Side-chain preferences of a nanobody against a bacterial M23 peptidase domain

The surface covered by this nanobody combines strands bearing aromatic, aliphatic and basic side chains with loops rich in glycine and charged residues. It belongs to a bacterial peptidase M23 domain-containing protein.

Target sequence: MPYSTAEGGNKGIDISAARGTPIYAAGAGKVVYVGNQLRGYGNLIMIKHNEDYITAYAHNDTLLVNNGQSVKAGQKIATMGSTDADSVRLHFQIRYRATAIDPLRYLPPQGSKPKC

Starting nanobody: EVQLVESGGGVVQPGGSLRLSCAASGFTSDFIFMYWYRQAAGIERELIASITINGDTSYADSVKGRFTISRDNSENTMYLQMNSLRAEDTGLYYCVKLEPDRDYPLGEYESWGQGTLVTVSS

The two are predicted to dock like this:
Amino acid sequence: MPYSTAEGGNKGIDISAARGTPIYAAGAGKVVYVGNQLRGYGNLIMIKHNEDYITAYAHNDTLLVNNGQSVKAGQKIATMGSTDADSVRLHFQIRYRATAIDPLRYLPPQGSKPKC
Amino acid sequence: EVQLVESGGGVVQPGGSLRLSCAASGFTSDFIFMYWYRQAAGIERELIASITINGDTSYADSVKGRFTISRDNSENTMYLQMNSLRAEDTGLYYCVKLEPDRDYPLGEYESWGQGTLVTVSS
């Protein structure tokens, strides 16, 4: 599913593949969240890459990393699943200074509520 | 519906310290981020600090080493400890809470406080 800035819209991209497909870290960083406490995300990993960027990986079946763990770019961190989802997929987000941005294109201005 | 109330702003001399508080009211069981923004006259609003539910923090270069964001274990209050204040730190400081949308999976919304004014006068 494509990215959207509309209230309630998709804050990332969805990638479909077989259940159990390896999920890899998009870059080196520190795991700052592993859990299932955020409604709609299922088994979720968030990785802080620097002071500005965090990536998020949702709907996983198996989580292979812990809170506080350092990871390398391309390290296997999870397996694809369907937790809190209606089908097997990866939901992937890039966040710049807390705000989700379109992973497929460069950052839009951060102050817009609906997409103009 | 969450309400956020900032407090602790005031007038301070350069080199001084202030501690801002952000109290959340209503039911607040989860969030993606909590953070502080500031806005000085003639300057764009700046994200200065953020904290995750697990307590991991991030800071803008302009405040790193001088400001500390923290949260108590009750999840109801976020703090910003500001040390070694400079005239450039003058501005209106907002606390913000980013939450998952209760009506749309993977949706989100921001709750903003009214702001607390910090003035660093020489």

All complexes are models, and the outcomes drawn from them are predictions rather than measurements. Numbering is sequential along each chain and follows no antibody scheme. Each candidate is made from, and compared with, the best design so far, called the incumbent.

The first candidate changes S to I at position 58, in CDR2, and ranks lower. The serine hydrogen-bonds to target K48, which an isoleucine side chain cannot do. The variant cannot be placed reliably on the target, so this explanation is an inference.

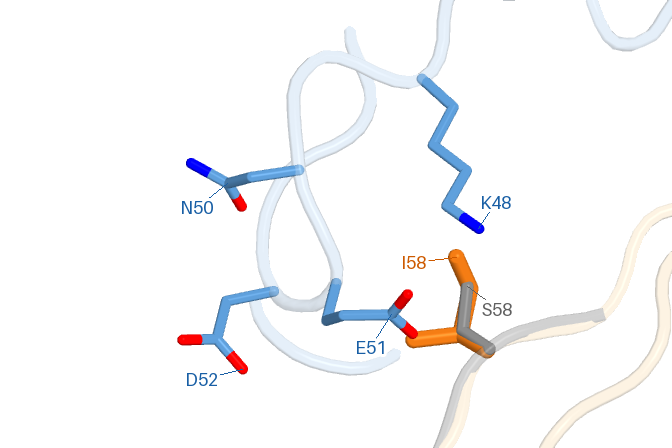
S to I at position 58, overlaid on the earlier pose, with the old side chain gray, the new one orange and target residues including K48 and E51 blue. Dashes in these pictures mark polar contacts in a single prediction; a bond that most other predictions lack is treated as absent in the text.

Combining T to N at position 57 with L to S at position 106 is predicted to weaken binding. Binder T57 reaches target K48 through its backbone, while L106, in CDR3, lies against target Y41, H59 and H91. Serine would offer those rings less hydrophobic surface, but the pose is uncertain and the two effects cannot be separated.

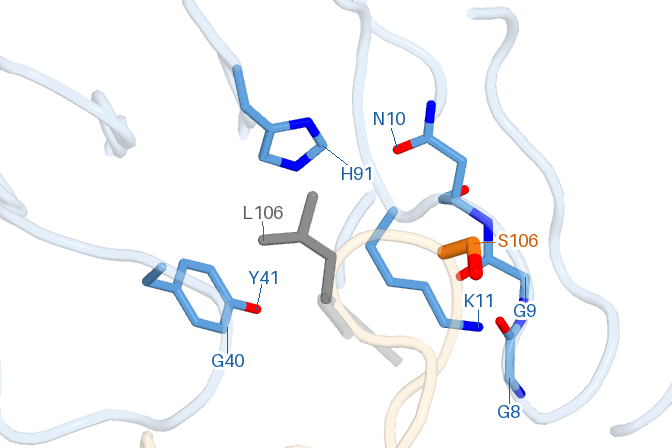
L to S at position 106, overlaid on the earlier pose near target K11, Y41 and H91.

P to Y at position 100 is disfavored by the calculation. The proline rests against target L38 and may also hold CDR3 in shape. A bulky tyrosine could disturb either role, although no dependable model shows how.

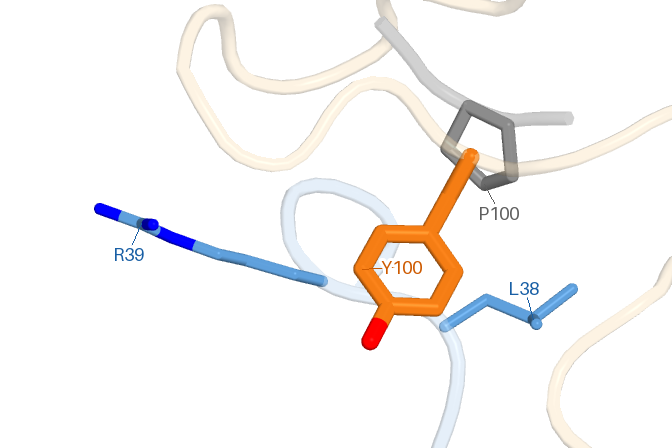
P to Y at position 100, beside target L38 and R39.

With Y to Q at position 104, the ranking is essentially unchanged. Both residues contact target G8, so the aromatic ring appears dispensable here. The starting design remains the incumbent.

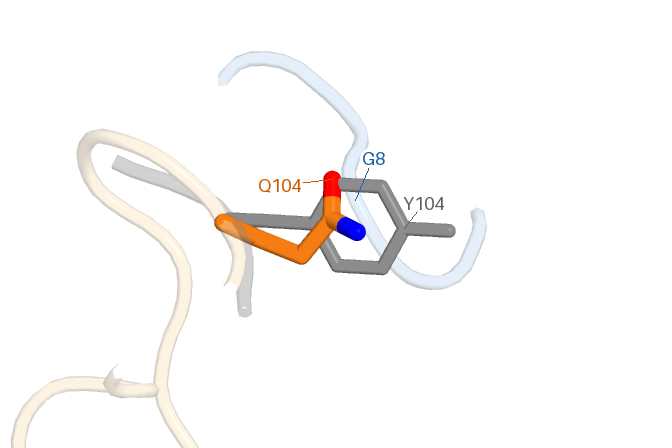
Y to Q at position 104, beside target G8.

N to G at position 54 is expected to enhance affinity, and this candidate becomes the incumbent. The asparagine hydrogen-bonds to target N67 and the V32 backbone and leans on Y33, whereas glycine only grazes V32 and Y33. Polar links from binder D56 to target K30 and from binder Y59 to target E51 also disappear. In exchange, binder I32 and I53 reach target L38, and binder F33 reaches target M46. A small, flexible residue may let the neighboring hydrophobic groups settle closer.

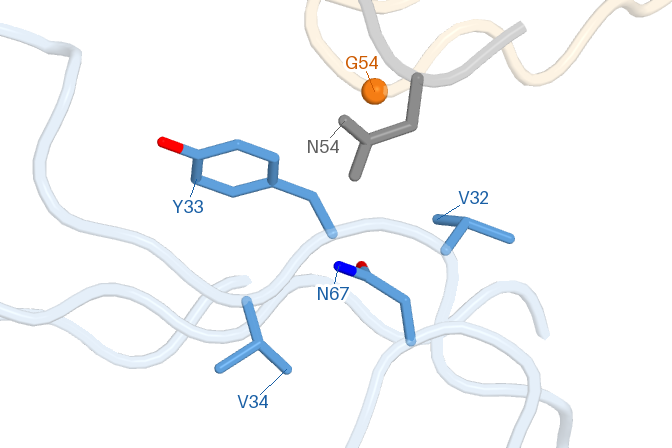
N to G at position 54, near target V32, Y33 and N67.

The candidate with I to R at position 53 is expected to be a weaker binder. Arginine keeps the isoleucine's contacts with target Y33, Q37 and L38, adds a hydrogen bond to Q37, and is accompanied by the return of binder Y59's bond to target E51. However, binder I32 loses target L38 and binder F33 loses target M46, suggesting that hydrophobic fit matters more here than added polar bonds.

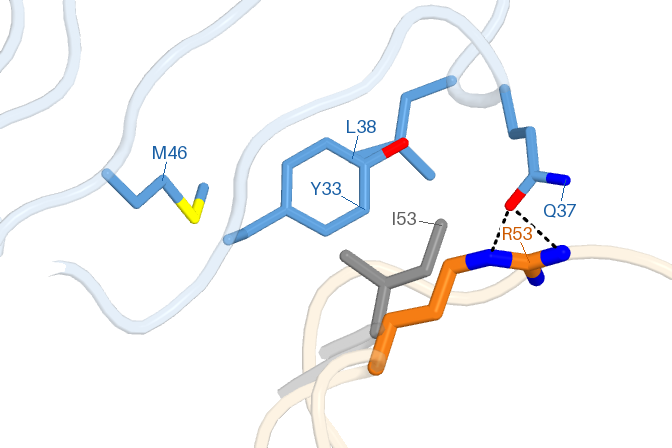
I to R at position 53, among target Y33, Q37, L38 and M46.

F to V at position 31, together with I to N at position 53, ranks far lower. Binder F31 only brushes target L38, whereas I53 sits against the patch formed by target Y33, Q37 and L38. Making position 53 polar is a plausible cause, but no trustworthy pose emerges and position 31 may contribute.

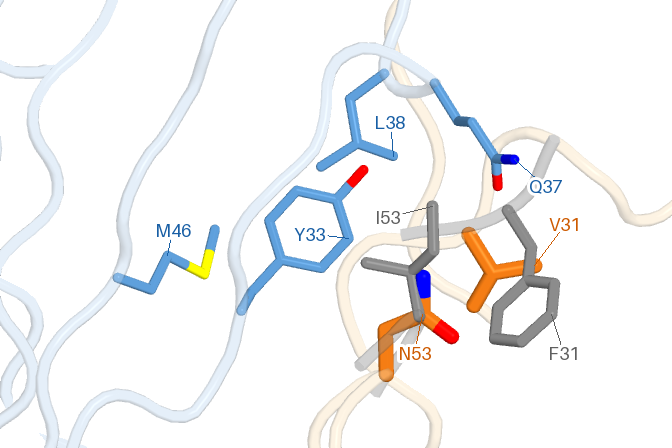
I to N at position 53 and F to V at position 31, near target Y33, Q37 and L38.

Pairing Y to I at position 35 with D to E at position 56 is predicted to strengthen binding greatly, and both substitutions are carried forward. Isoleucine retains the tyrosine's contact with target A98. The longer glutamate forms salt bridges with target K30 and K48, where aspartate reaches only K48. Elsewhere, the backbones of binder Y59 and P100 gain hydrogen bonds to target E51 and R39, respectively, while contacts with target M46 and G8 lapse. This comparison alone cannot assign the gain to either substitution.

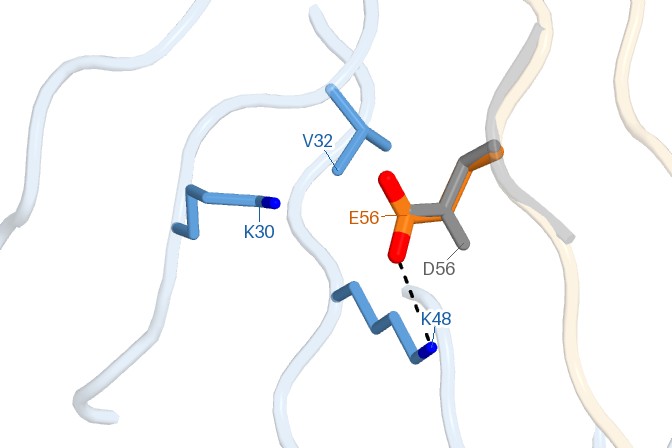
D to E at position 56, beside target K30, V32 and K48.

E to D at position 56 with S to V at position 111 ranks about level with the incumbent, which stays. The salt bridge to target K30 is lost, the one to K48 persists, and neither residue at binder position 111 steadily engages the target. The K30 bridge therefore seems to add little.

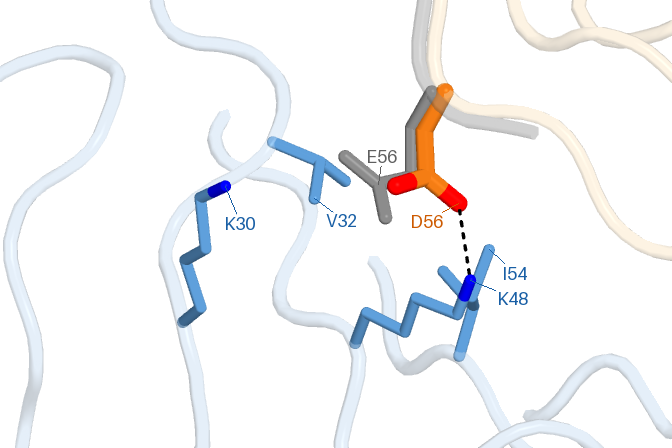
E to D at position 56, near target K30, V32, K48 and I54.

The calculation strongly disfavors S to N at position 58. Asparagine still hydrogen-bonds to target K48, but the nanobody shifts and its P100 backbone loses the bond to target R39. Since isoleucine also ranks lower, serine's small size may matter more than hydrogen bonding alone.

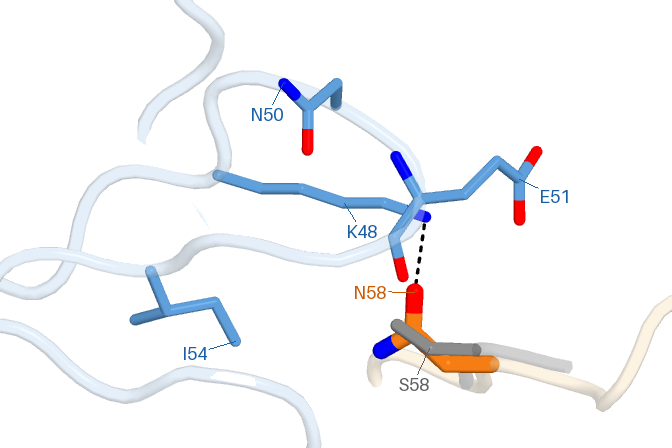
S to N at position 58, near target K48, N50 and E51.

F to Y at position 33 plus G to P at position 107 is expected to reduce affinity sharply. Binder F33 nestles against target I54, R95 and A98, while G107 skims target G8, G9, K11 and Y41. An added hydroxyl might crowd the first site, and proline might distort CDR3 at the second. The modeled complex is too uncertain to distinguish these possibilities.

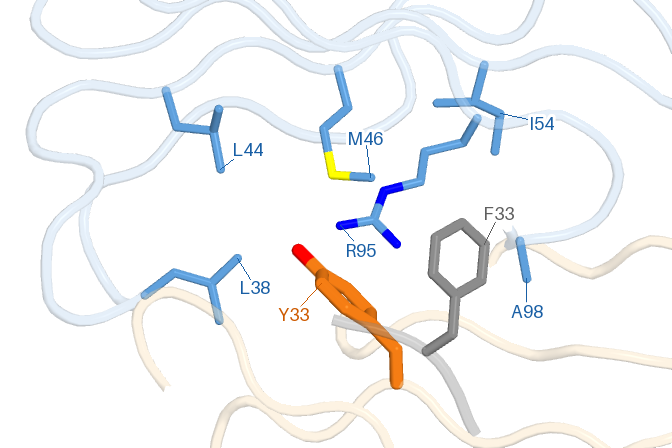
F to Y at position 33, overlaid on the earlier pose near target I54, R95 and A98.

E to D at position 108 ranks higher and gives the new incumbent. Aspartate preserves the contact with target K11 and the salt bridge to target R95. Its backbone now hydrogen-bonds to that of target E7, and the backbone of binder E110 also bonds to E7. The shorter side chain may draw CDR3 toward this target loop while keeping the charges paired.

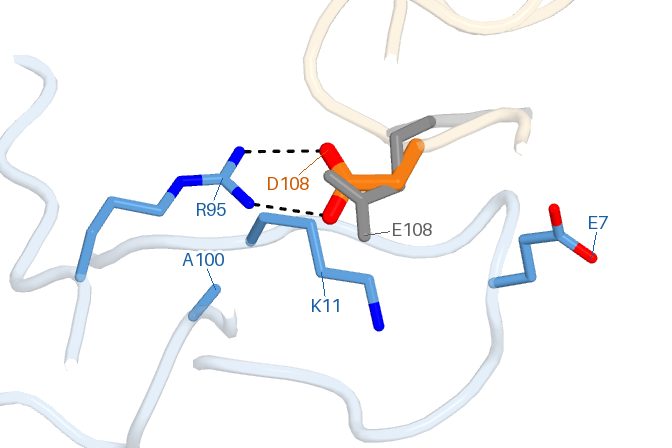
E to D at position 108, among target E7, K11 and R95.

A candidate carrying L to V at position 106 and D to Q at position 108 is expected to be a much weaker binder. Valine has less reach than leucine toward target Y41 and H91, and neutral glutamine cannot form a salt bridge with target R95. Either could be responsible, and the new contacts cannot be modeled with confidence.

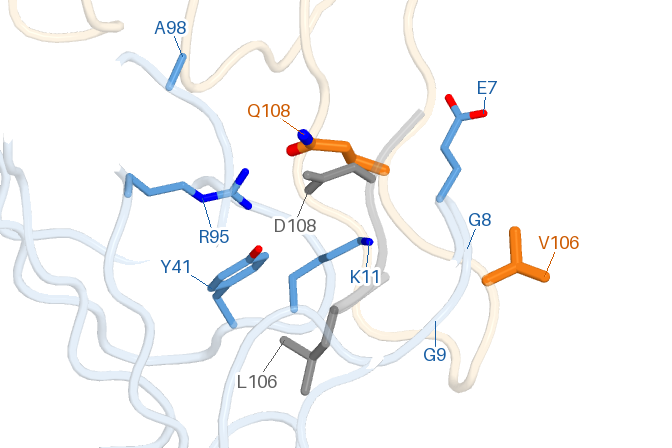
L to V at position 106 and D to Q at position 108, overlaid on the earlier pose near target K11, Y41 and R95.

On its own, E to D at position 56 leaves predicted binding about the same, and the incumbent keeps its glutamate. Aspartate again gives up target K30 while holding V32 and K48. This points to binder I35 as the likelier source of the earlier paired gain, although its unchanged partner, target A98, does not explain why.

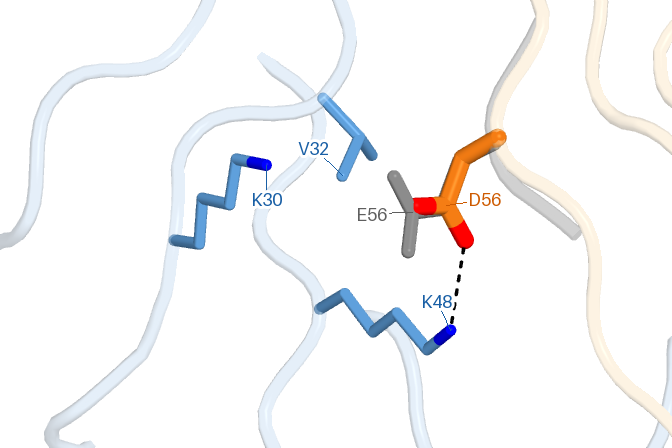
E to D at position 56, beside target K30, V32 and K48.

I to Y at position 35 with L to G at position 106 is predicted to weaken binding greatly. Tyrosine still meets target A98. Glycine keeps the backbone bond to target K11 and adds one to Q93, but forfeits the leucine's contacts with target Y41 and H91. The backbones of binder P100, D101 and R102 also let go of target R39. Both the lost leucine and the restored bulk at position 35 may contribute.

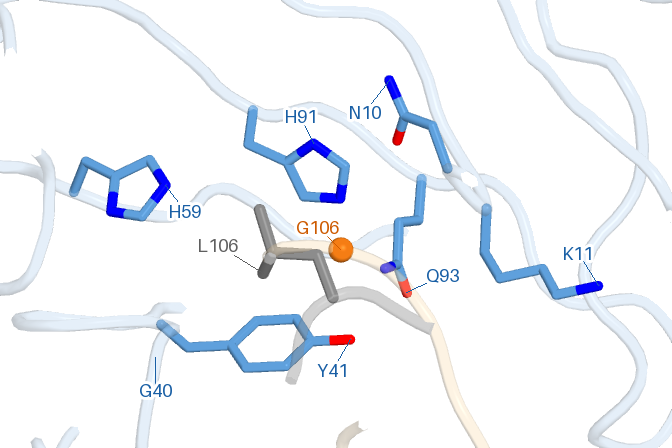
L to G at position 106, near target K11, Y41, H91 and Q93.

R to P at position 102 ranks far lower. The arginine hydrogen-bonds to target R39 through its backbone, whereas proline makes only glancing contact. Binder D101, P105 and D108 also lose links to target G8, R39 and E7, respectively, although binder S58 gains a bond to the target E51 backbone. Proline restricts the backbone and lacks an amide hydrogen, so it probably reshapes CDR3.

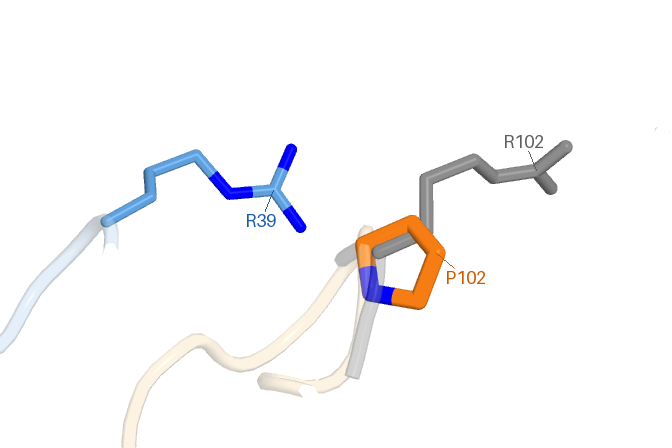
R to P at position 102, beside target R39.

The best design overall carries Y to I at position 35, N to G at position 54, D to E at position 56 and E to D at position 108. It ranks far higher than the start, and its interface is modeled with confidence.

Final sequence: EVQLVESGGGVVQPGGSLRLSCAASGFTSDFIFMIWYRQAAGIERELIASITIGGETSYADSVKGRFTISRDNSENTMYLQMNSLRAEDTGLYYCVKLEPDRDYPLGDYESWGQGTLVTVSS

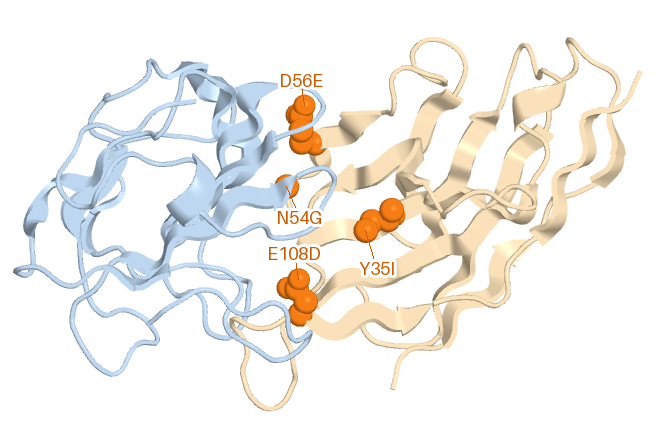
The final complex, with the target pale blue, the binder pale orange and side chains that differ from the start as orange spheres.

Against this target, the predictions favor hydrophobic binder residues at several sites: F33 against target I54, R95 and A98, isoleucine rather than tyrosine at position 35 beside target A98, I53 on target Y33 and L38, and L106 on target Y41 and H91. The evidence for binder positions 33, 35 and 106 comes from paired substitutions and is less direct. Acidic side chains suit the target's basic residues, with either D or E at position 56 facing target K48, and D preferred at position 108 facing target R95.

The predictions also favor small residues, G at binder position 54 and S at 58, and a CDR3 backbone able to bond with target E7, K11 and R39. Position 104 tolerates glutamine. They disfavor polar or charged residues at position 53, larger ones at 58, tyrosine in place of proline at 100 and proline at 102, as well as the combinations that shorten binder L106, neutralize D108 or put proline at 107.